Student: What surface does this minibinder cover on tellurite resistance protein TerB from Mucilaginibacter?

Target sequence: MYQRDYILNEARKFAQLLARLMGLKVDGDDVTFRQEFNAALQAEYDIAAETLLTLDEDAFTQHIENATYSPEKLNALGQLLYVYAEPLEQNDDTRLLLKKVLIIFDALERKHHFQAFENIARRNDILRFLN

Starting binder: SALDEIIDFLEIGIAIARKLGPKKRKDLAKIVKTAASIELSFVLGAYYYYDDGDDEETRRKIRRIIELLMELQALMQ

The two are predicted to dock like this:
């Protein structure tokens, strides 16, 4: 019961975080978005946004493989990275970020047997964008 | 309950979105859908971890949430 209440409080926290960040994107408030994105990564994932965003694919894969994130937090991280990438532009930084989202989807499916219809559709959208 | 909160959030979000113009409706529908989907994933994870939520009322609420998420997806088009 104590641990279940913790997970449910986590659910509200991450839902509110994503809604807030997406709202900042809609408002075009890039400064506040980046500040709150970095604060969230440090608080919830114990990593600075600059560090996470500059990892190459191999280093990011190792980070995800070594981390002990729950499937739900890992899924939330994928959503956070995708929100950061939007609006999608054809450049190397965007491509790397979307490959990181794919790495997260692979980890969710392989290690956690976590499947969400939204992730399946988003994987296909990413693959089309990267091709 | 957590599922009732998600249902209420989705129903209110849909009602507001339907009153908006196309751009704002798509923006709000996307936000509401994303927030609810994340919250649902944590709630389902908790049910799985504690071997909980294996009753008809819970299954019915989850089915309702899926219907509302599909409605939001349609509003994003």
């Amino acid at each position: 019961m104590y641990q279940r209440d913790y997970i449910l409080n986590e659910a509200r926290k991450f839902a509110q975080l994503l809604a807030r960040l997406m709202g900042l994107k809609v408002d075009g408030d890039d400064v506040t978005f980046r500040q709150e994105f970095n604060a969230a990564l440090q608080a919830e994932y114990d990593i600075a946004a600059e560090t996470l965003l500059t990892l190459d694919e191999d280093a990011f894969t190792q980070h995800i493989e070594n981390a002990t994130y729950s499937p739900e937090k890992l899924n939330a991280l994928g959503q956070l990275l995708y929100v950061y990438a939007e609006p999608l532009e054809q450049n190397d930084d965007t491509r790397l970020l979307l490959k990181k989202v794919l790495i997260i989807f692979d980890a969710l499916e392989r290690k956690h047997h976590f499947q969400a219809f939204e992730n399946i559709a988003r994987r296909n959208d990413i693959l089309r964008f990267l091709n | 309950s957590a599922l009732d909160e998600i249902i209420d959030f989705l129903e209110i979000g849909i009602a507001i979105a339907r009153k908006l113009g196309p751009k704002k409706r798509k923006d709000l529908a996307k936000i509401v859908k994303t927030a609810a989907s994340i919250e649902l994933s944590f709630v389902l994870g908790a049910y799985y971890y504690y071997d909980d939520g294996d009753d008809e009322e819970t299954r019915r609420k989850i089915r309702r949430i899926i219907e509302l998420l599909m409605e939001l997806q349609a509003l994003m088009q």

Tutor: Its second helix lies along a largely nonpolar strip, from target Ile7 to Val26, bordered by charged side chains. Every structure here, and every gain or loss in binding, is a computed estimate rather than a measurement.

Student: The first round swaps binder lysine 30 to valine and aspartate 52 to glutamate. Lys30 touches target Met22 and pairs with Glu86; Asp52 pairs with target Arg4. Would this variant lose grip?

Tutor: Yes, its predicted grip loosens greatly. No reliable bound arrangement emerges. Valine cannot keep lysine's salt bridge, though either swap could be responsible.

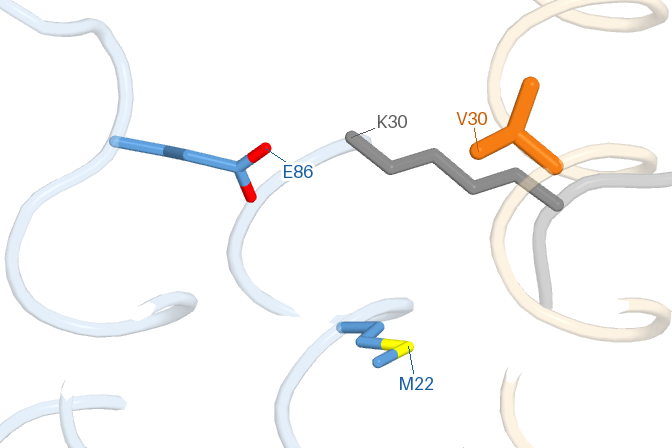
Lysine 30 to valine beside target Met22 and Glu86, with the old side chain gray, the new orange and target residues blue. Throughout, dashed lines are the polar contacts of just the one model drawn; the text goes by what most predictions agree on, which may be fewer bonds.

Student: Binder Ala35 rests against target Ala15. Does alanine 35 to leucine gain or lose affinity?

Tutor: It loses much of its predicted affinity and has no clear placement. Leucine is probably too bulky where the helices approach closely.

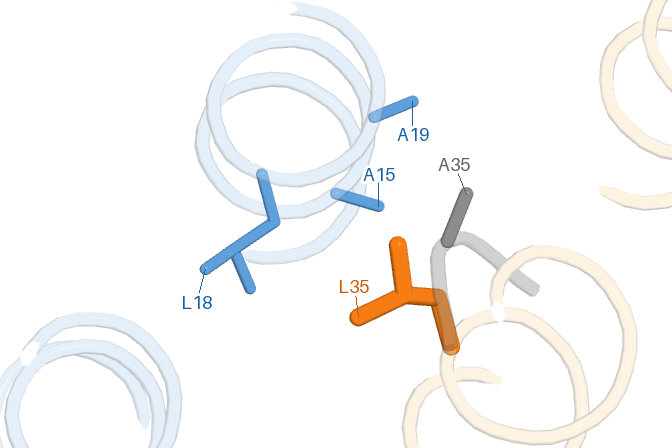
Alanine 35 to leucine near target Ala15, Leu18 and Ala19.

Student: Next come isoleucine 31 to valine, glutamate 39 to asparagine, serine 41 to glutamate and phenylalanine 42 to tyrosine. Their target partners include Met22, Arg12, Phe114 and Phe14, respectively. Might binding be poorer?

Tutor: Yes, far poorer binding is expected. The docking becomes too uncertain to single out a cause.

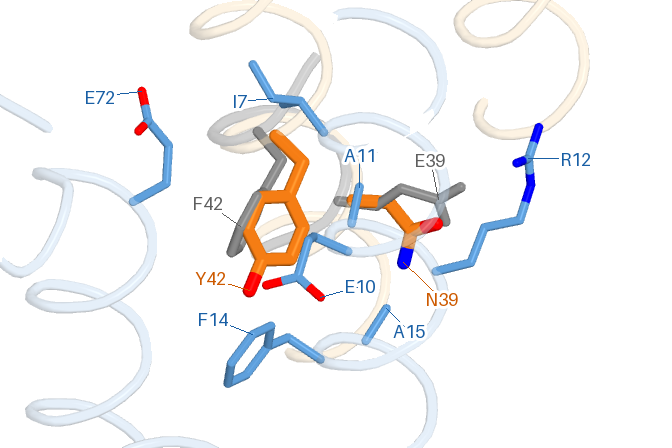
Phenylalanine 42 to tyrosine and glutamate 39 to asparagine, overlaid near target Arg12 and Phe14.

Student: Binder Asp27 touches target Val26. If I change aspartate 27 to asparagine, with lysine 30 to phenylalanine, glutamate 39 to methionine and phenylalanine 42 to methionine, does binding go down?

Tutor: Yes, predicted binding drops steeply, leaving no trustworthy complex. Removing the charge facing target Glu86 may contribute.

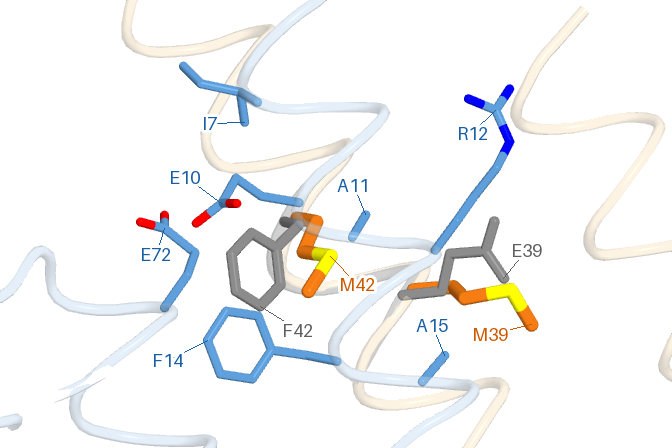
Phenylalanine 42 and glutamate 39 to methionine, overlaid near target Ala11 and Phe14.

Student: Binder Phe42 also reaches target Glu10 and Glu72, while Ala46 meets target Ile7. With phenylalanine 42 to aspartate and alanine 46 to valine, which way would binding move?

Tutor: Far downward, the prediction says, with no settled placement. Aspartate may be repelled by those glutamates; valine's own effect is hidden.

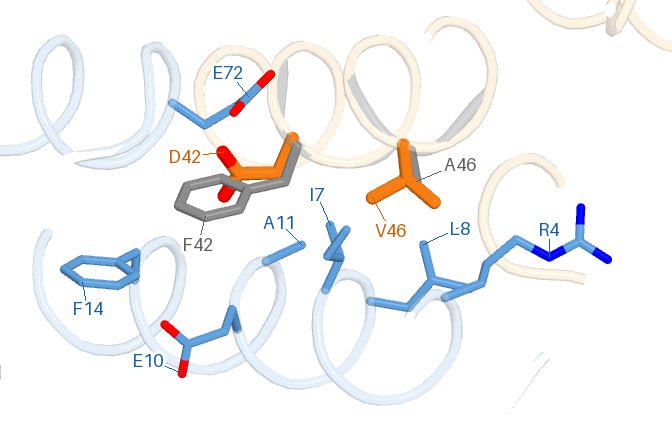
Phenylalanine 42 to aspartate and alanine 46 to valine, overlaid near target Ile7, Glu10 and Glu72.

Student: Take alanine 2 to glutamate, aspartate 27 to alanine, isoleucine 38 to valine and tyrosine 47 to tryptophan. Ala2 and Tyr47 graze target Leu8 and Arg4; Ile38 nestles among target Phe14, Leu18, Ala76 and Gln79. True or false: these favor binding.

Tutor: False; they are predicted to disfavor it strongly. Glu2 meets target Leu8, but Ala27 only skims target Val26, Val38 loses target Ala76, and Trp47 finds no lasting partner. Small losses may add up.

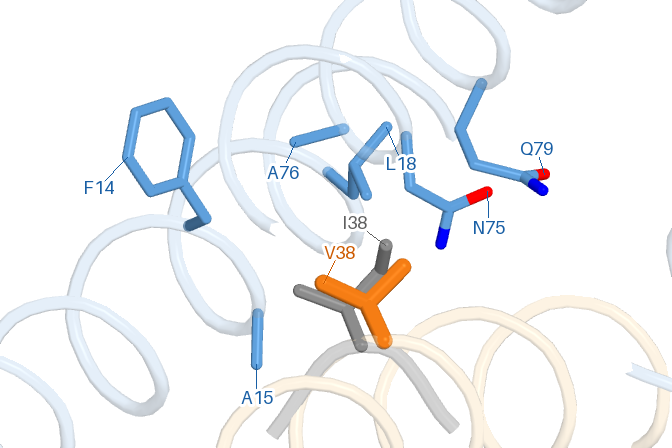
Isoleucine 38 to valine among target Phe14, Leu18, Ala76 and Gln79.

Student: Binder Glu5 pairs with target Arg12, which binder Glu39 also touches. Would glutamate 5 to aspartate, aspartate 27 to alanine, glutamate 39 to isoleucine and phenylalanine 42 to leucine loosen the grip?

Tutor: Yes, the computed grip loosens severely. Without a dependable structure, contacts cannot explain why.

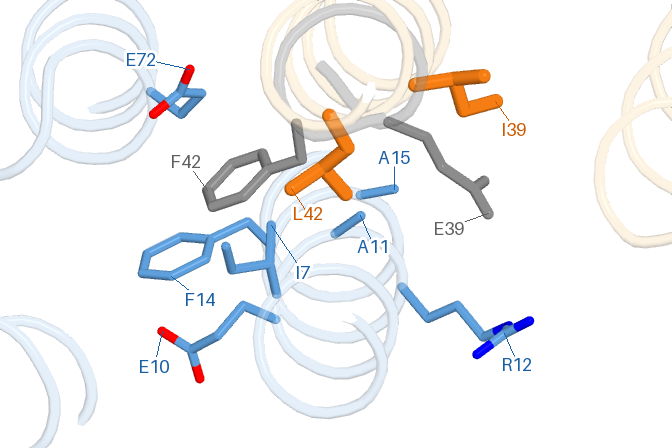
Phenylalanine 42 to leucine and glutamate 39 to isoleucine, overlaid near target Arg12 and Phe14.

Student: Now isoleucine 38 to valine, glutamate 39 to tryptophan, glycine 45 to serine and tyrosine 49 to arginine. Gly45 and Tyr49 only brush target Glu72 and Gln3. Is affinity gained or lost?

Tutor: Predicted affinity is gained, and this becomes the parent sequence for later swaps. Trp39 spreads over target Ala11, Arg12 and Ala15, Ser45 meets target Phe114, and Arg49 forms a salt bridge with target Glu72. Broader burial and charge pairing plausibly outweigh the losses, including binder Lys33's bridge to target Glu118, but no swap earns the credit alone.

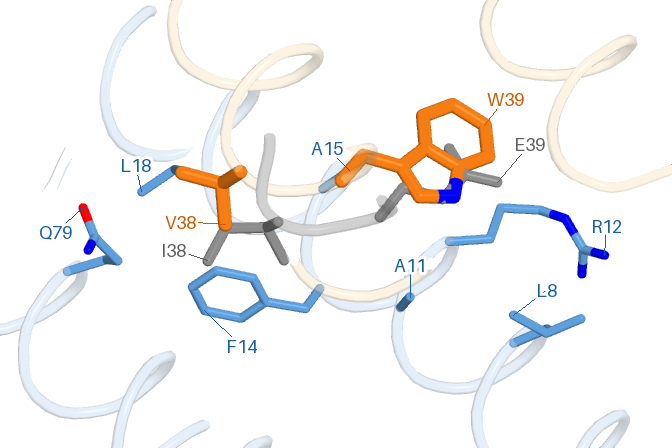
Isoleucine 38 to valine and glutamate 39 to tryptophan near target Arg12, Phe14 and Ala15.

Student: Consider glutamate 5 to isoleucine, alanine 35 to methionine, phenylalanine 42 to arginine and tyrosine 50 to arginine. Tyr50 lies against target Gln3, Arg4 and Ile7. Might this bind more poorly?

Tutor: Yes, much poorer binding is expected, with no convincing complex. Arg50 might repel target Arg4, and Arg42 could be costly to bury.

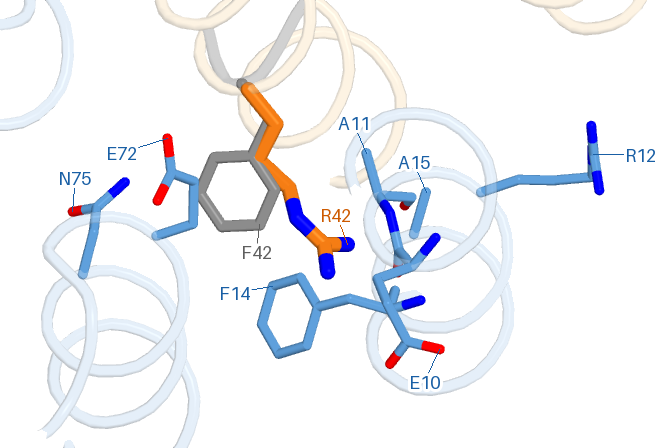
Phenylalanine 42 to arginine, overlaid near target Ala11, Phe14 and Glu72.

Student: Binder Ala46 now just skims target Arg4, Ile7 and Leu8, and binder Tyr48 has no regular partner. With alanine 46 to valine and tyrosine 48 to lysine, does binding go down?

Tutor: No, predicted binding goes up, and both join the parent sequence. Val46 fits against target Ile7 and Leu8, while Lys48 hardly reaches target His113. Better nonpolar filling seems the likelier reason, though the swaps are not separated.

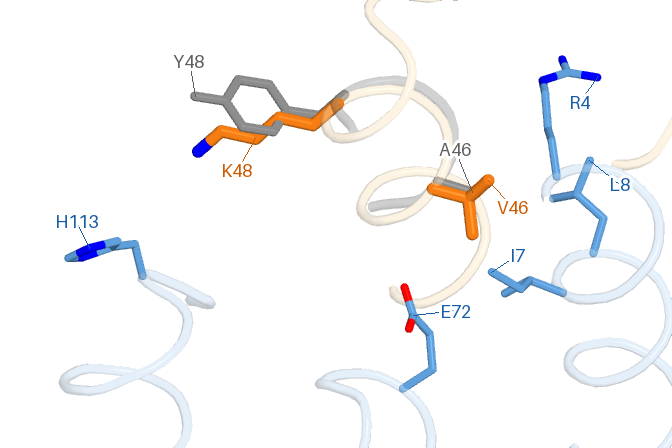
Alanine 46 to valine and tyrosine 48 to lysine near target Ile7, Leu8 and His113.

Student: Suppose the parent sequence acquires tryptophan 39 to glutamate, valine 46 to glycine, arginine 49 to tyrosine and glutamate 56 to aspartate. The first three hold the contacts just described; Glu56 holds none steadily. Where would binding move?

Tutor: Sharply downward, by prediction. Glu39 loses target Arg12, Gly46 scarcely reaches target Ile7, and Tyr49 trades the bridge with target Glu72 for a hydrogen bond to Gln3. Lost packing and charge pairing probably both matter.

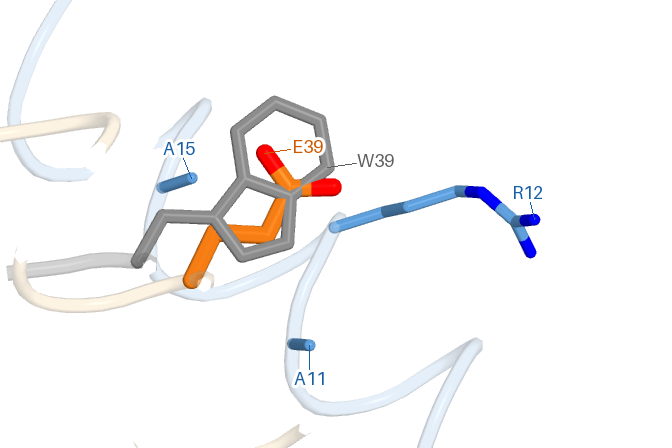
Tryptophan 39 to glutamate beside target Ala11, Arg12 and Ala15.

Student: Binder Phe42 currently touches target Ala11, Phe14 and Glu72. True or false: phenylalanine 42 to glutamine would favor binding.

Tutor: True, as modelled, so it enters the parent sequence. Gln42 hydrogen-bonds to the backbone of target Glu72, which binder Val46 now touches too. A neutral amide apparently suits this partly polar spot better than the ring, so earlier losses involving this position need not mean it requires an aromatic.

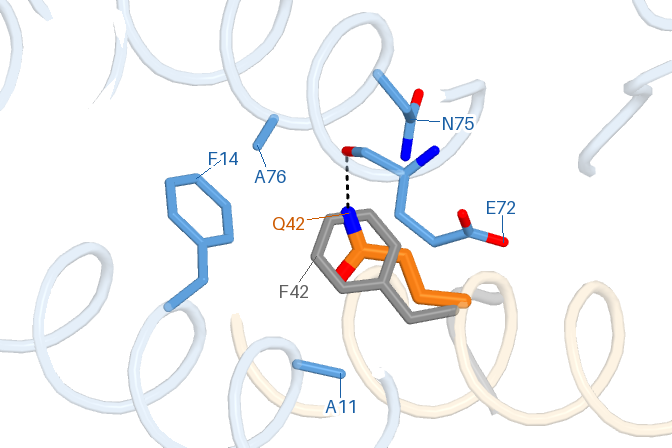
Phenylalanine 42 to glutamine near target Ala11, Phe14 and Glu72.

Student: Binder Val43 leans on target Leu8, and Gln42 holds that backbone bond. Would glutamine 42 to isoleucine with valine 43 to arginine lose grip?

Tutor: Yes, the predicted grip loosens. Ile42 touches target Ala11 and Glu72, and Arg43 keeps target Leu8. However, isoleucine's side chain cannot hydrogen-bond, and binder Ser45's bond to target Glu72 also disappears, which may explain the decline.

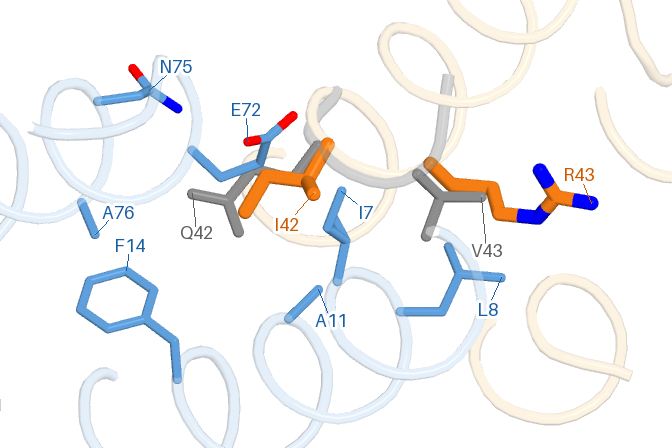
Glutamine 42 to isoleucine and valine 43 to arginine near target Leu8 and Glu72.

Student: This round has serine 37 to histidine, serine 41 to alanine, arginine 49 to lysine and aspartate 52 to glutamate. Ser37 grazes target Glu118, Ser41 hydrogen-bonds to it, and the others form salt bridges. Does affinity rise or fall?

Tutor: Computed affinity falls. His37 bonds to target Glu118 and Glu52 keeps target Arg4, but Ala41 disengages, and target Glu72 loses its polar links to binder positions 42, 45 and 49. Positive charge alone may not replace arginine's reach.

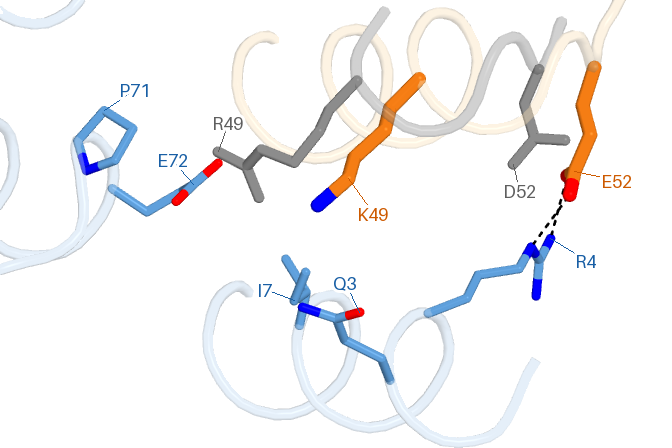
Arginine 49 to lysine and aspartate 52 to glutamate near target Arg4 and Glu72.

Student: Binder Ala35 lightly contacts target Ala15, Leu18 and Ala19; Ser45 engages target Glu72 and Phe114. Might alanine 35 to methionine with serine 45 to isoleucine bind more poorly?

Tutor: Yes, poorer binding is expected, despite added contact. Met35 covers target Ala15, Gln16 and Ala19, and Ile45 adds target Pro71 and Asn75. Losing serine's hydrogen bond, or crowding at position 35, may cost more than that returns.

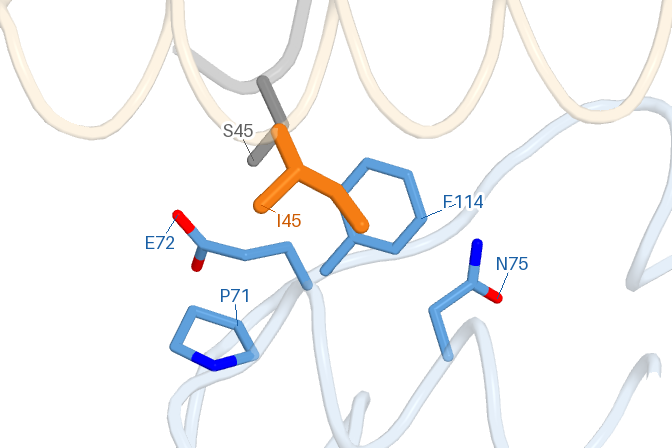
Serine 45 to isoleucine among target Pro71, Glu72, Asn75 and Phe114.

Student: Binder Val46 sits against target Ile7, Leu8 and Glu72. If I introduce valine 46 to asparagine, does binding go down?

Tutor: Yes, predicted binding drops heavily. Asn46 merely brushes target Arg4, while binder Ser45 loses its hydrogen bond and Tyr47 leaves target Leu8. A polar amide seems ill-suited to this greasy patch.

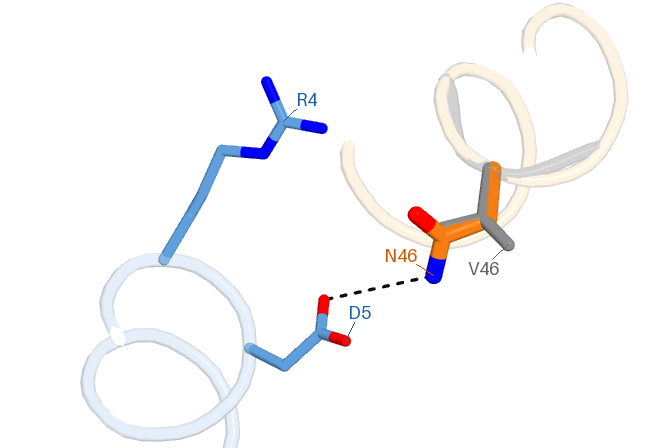
Valine 46 to asparagine near target Arg4 and Asp5, with the old binder overlaid on the new pose.

Student: Which design comes out best overall?

Tutor: The one carrying Val38, Trp39, Gln42, Ser45, Val46, Lys48 and Arg49. It is predicted to bind far better than the start, with a confidently modelled interface.

Final binder: SALDEIIDFLEIGIAIARKLGPKKRKDLAKIVKTAASVWLSQVLSVYKRYDDGDDEETRRKIRRIIELLMELQALMQ

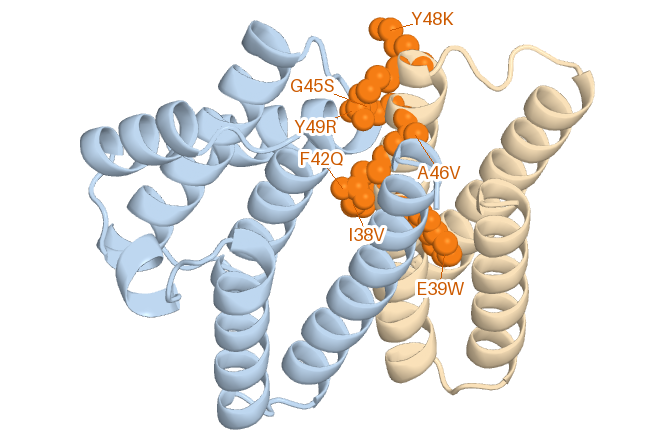
The final complex, with the target pale blue, the binder pale orange and changed side chains as orange spheres.

Student: So what does this target want from a binder?

Tutor: The predictions favor a helix that covers the nonpolar strip: a compact hydrophobic side chain at binder position 46 against target Ile7 and Leu8, a broad tryptophan at binder position 39, and binder Val38 and Ile31 continuing toward target Met22.

They also favor surrounding target Glu72 with polar partners, namely binder Gln42, Ser45 and Arg49. At the edges, binder Lys30, Ser41 and Asp52 meet target Glu86, Glu118 and Arg4, respectively.

They disfavor bulk at binder position 35, asparagine or glycine at 46, and trading the bonds to target Glu72 for extra nonpolar contact. The evidence is cleanest at positions 35, 42 and 46, where single swaps isolate an effect.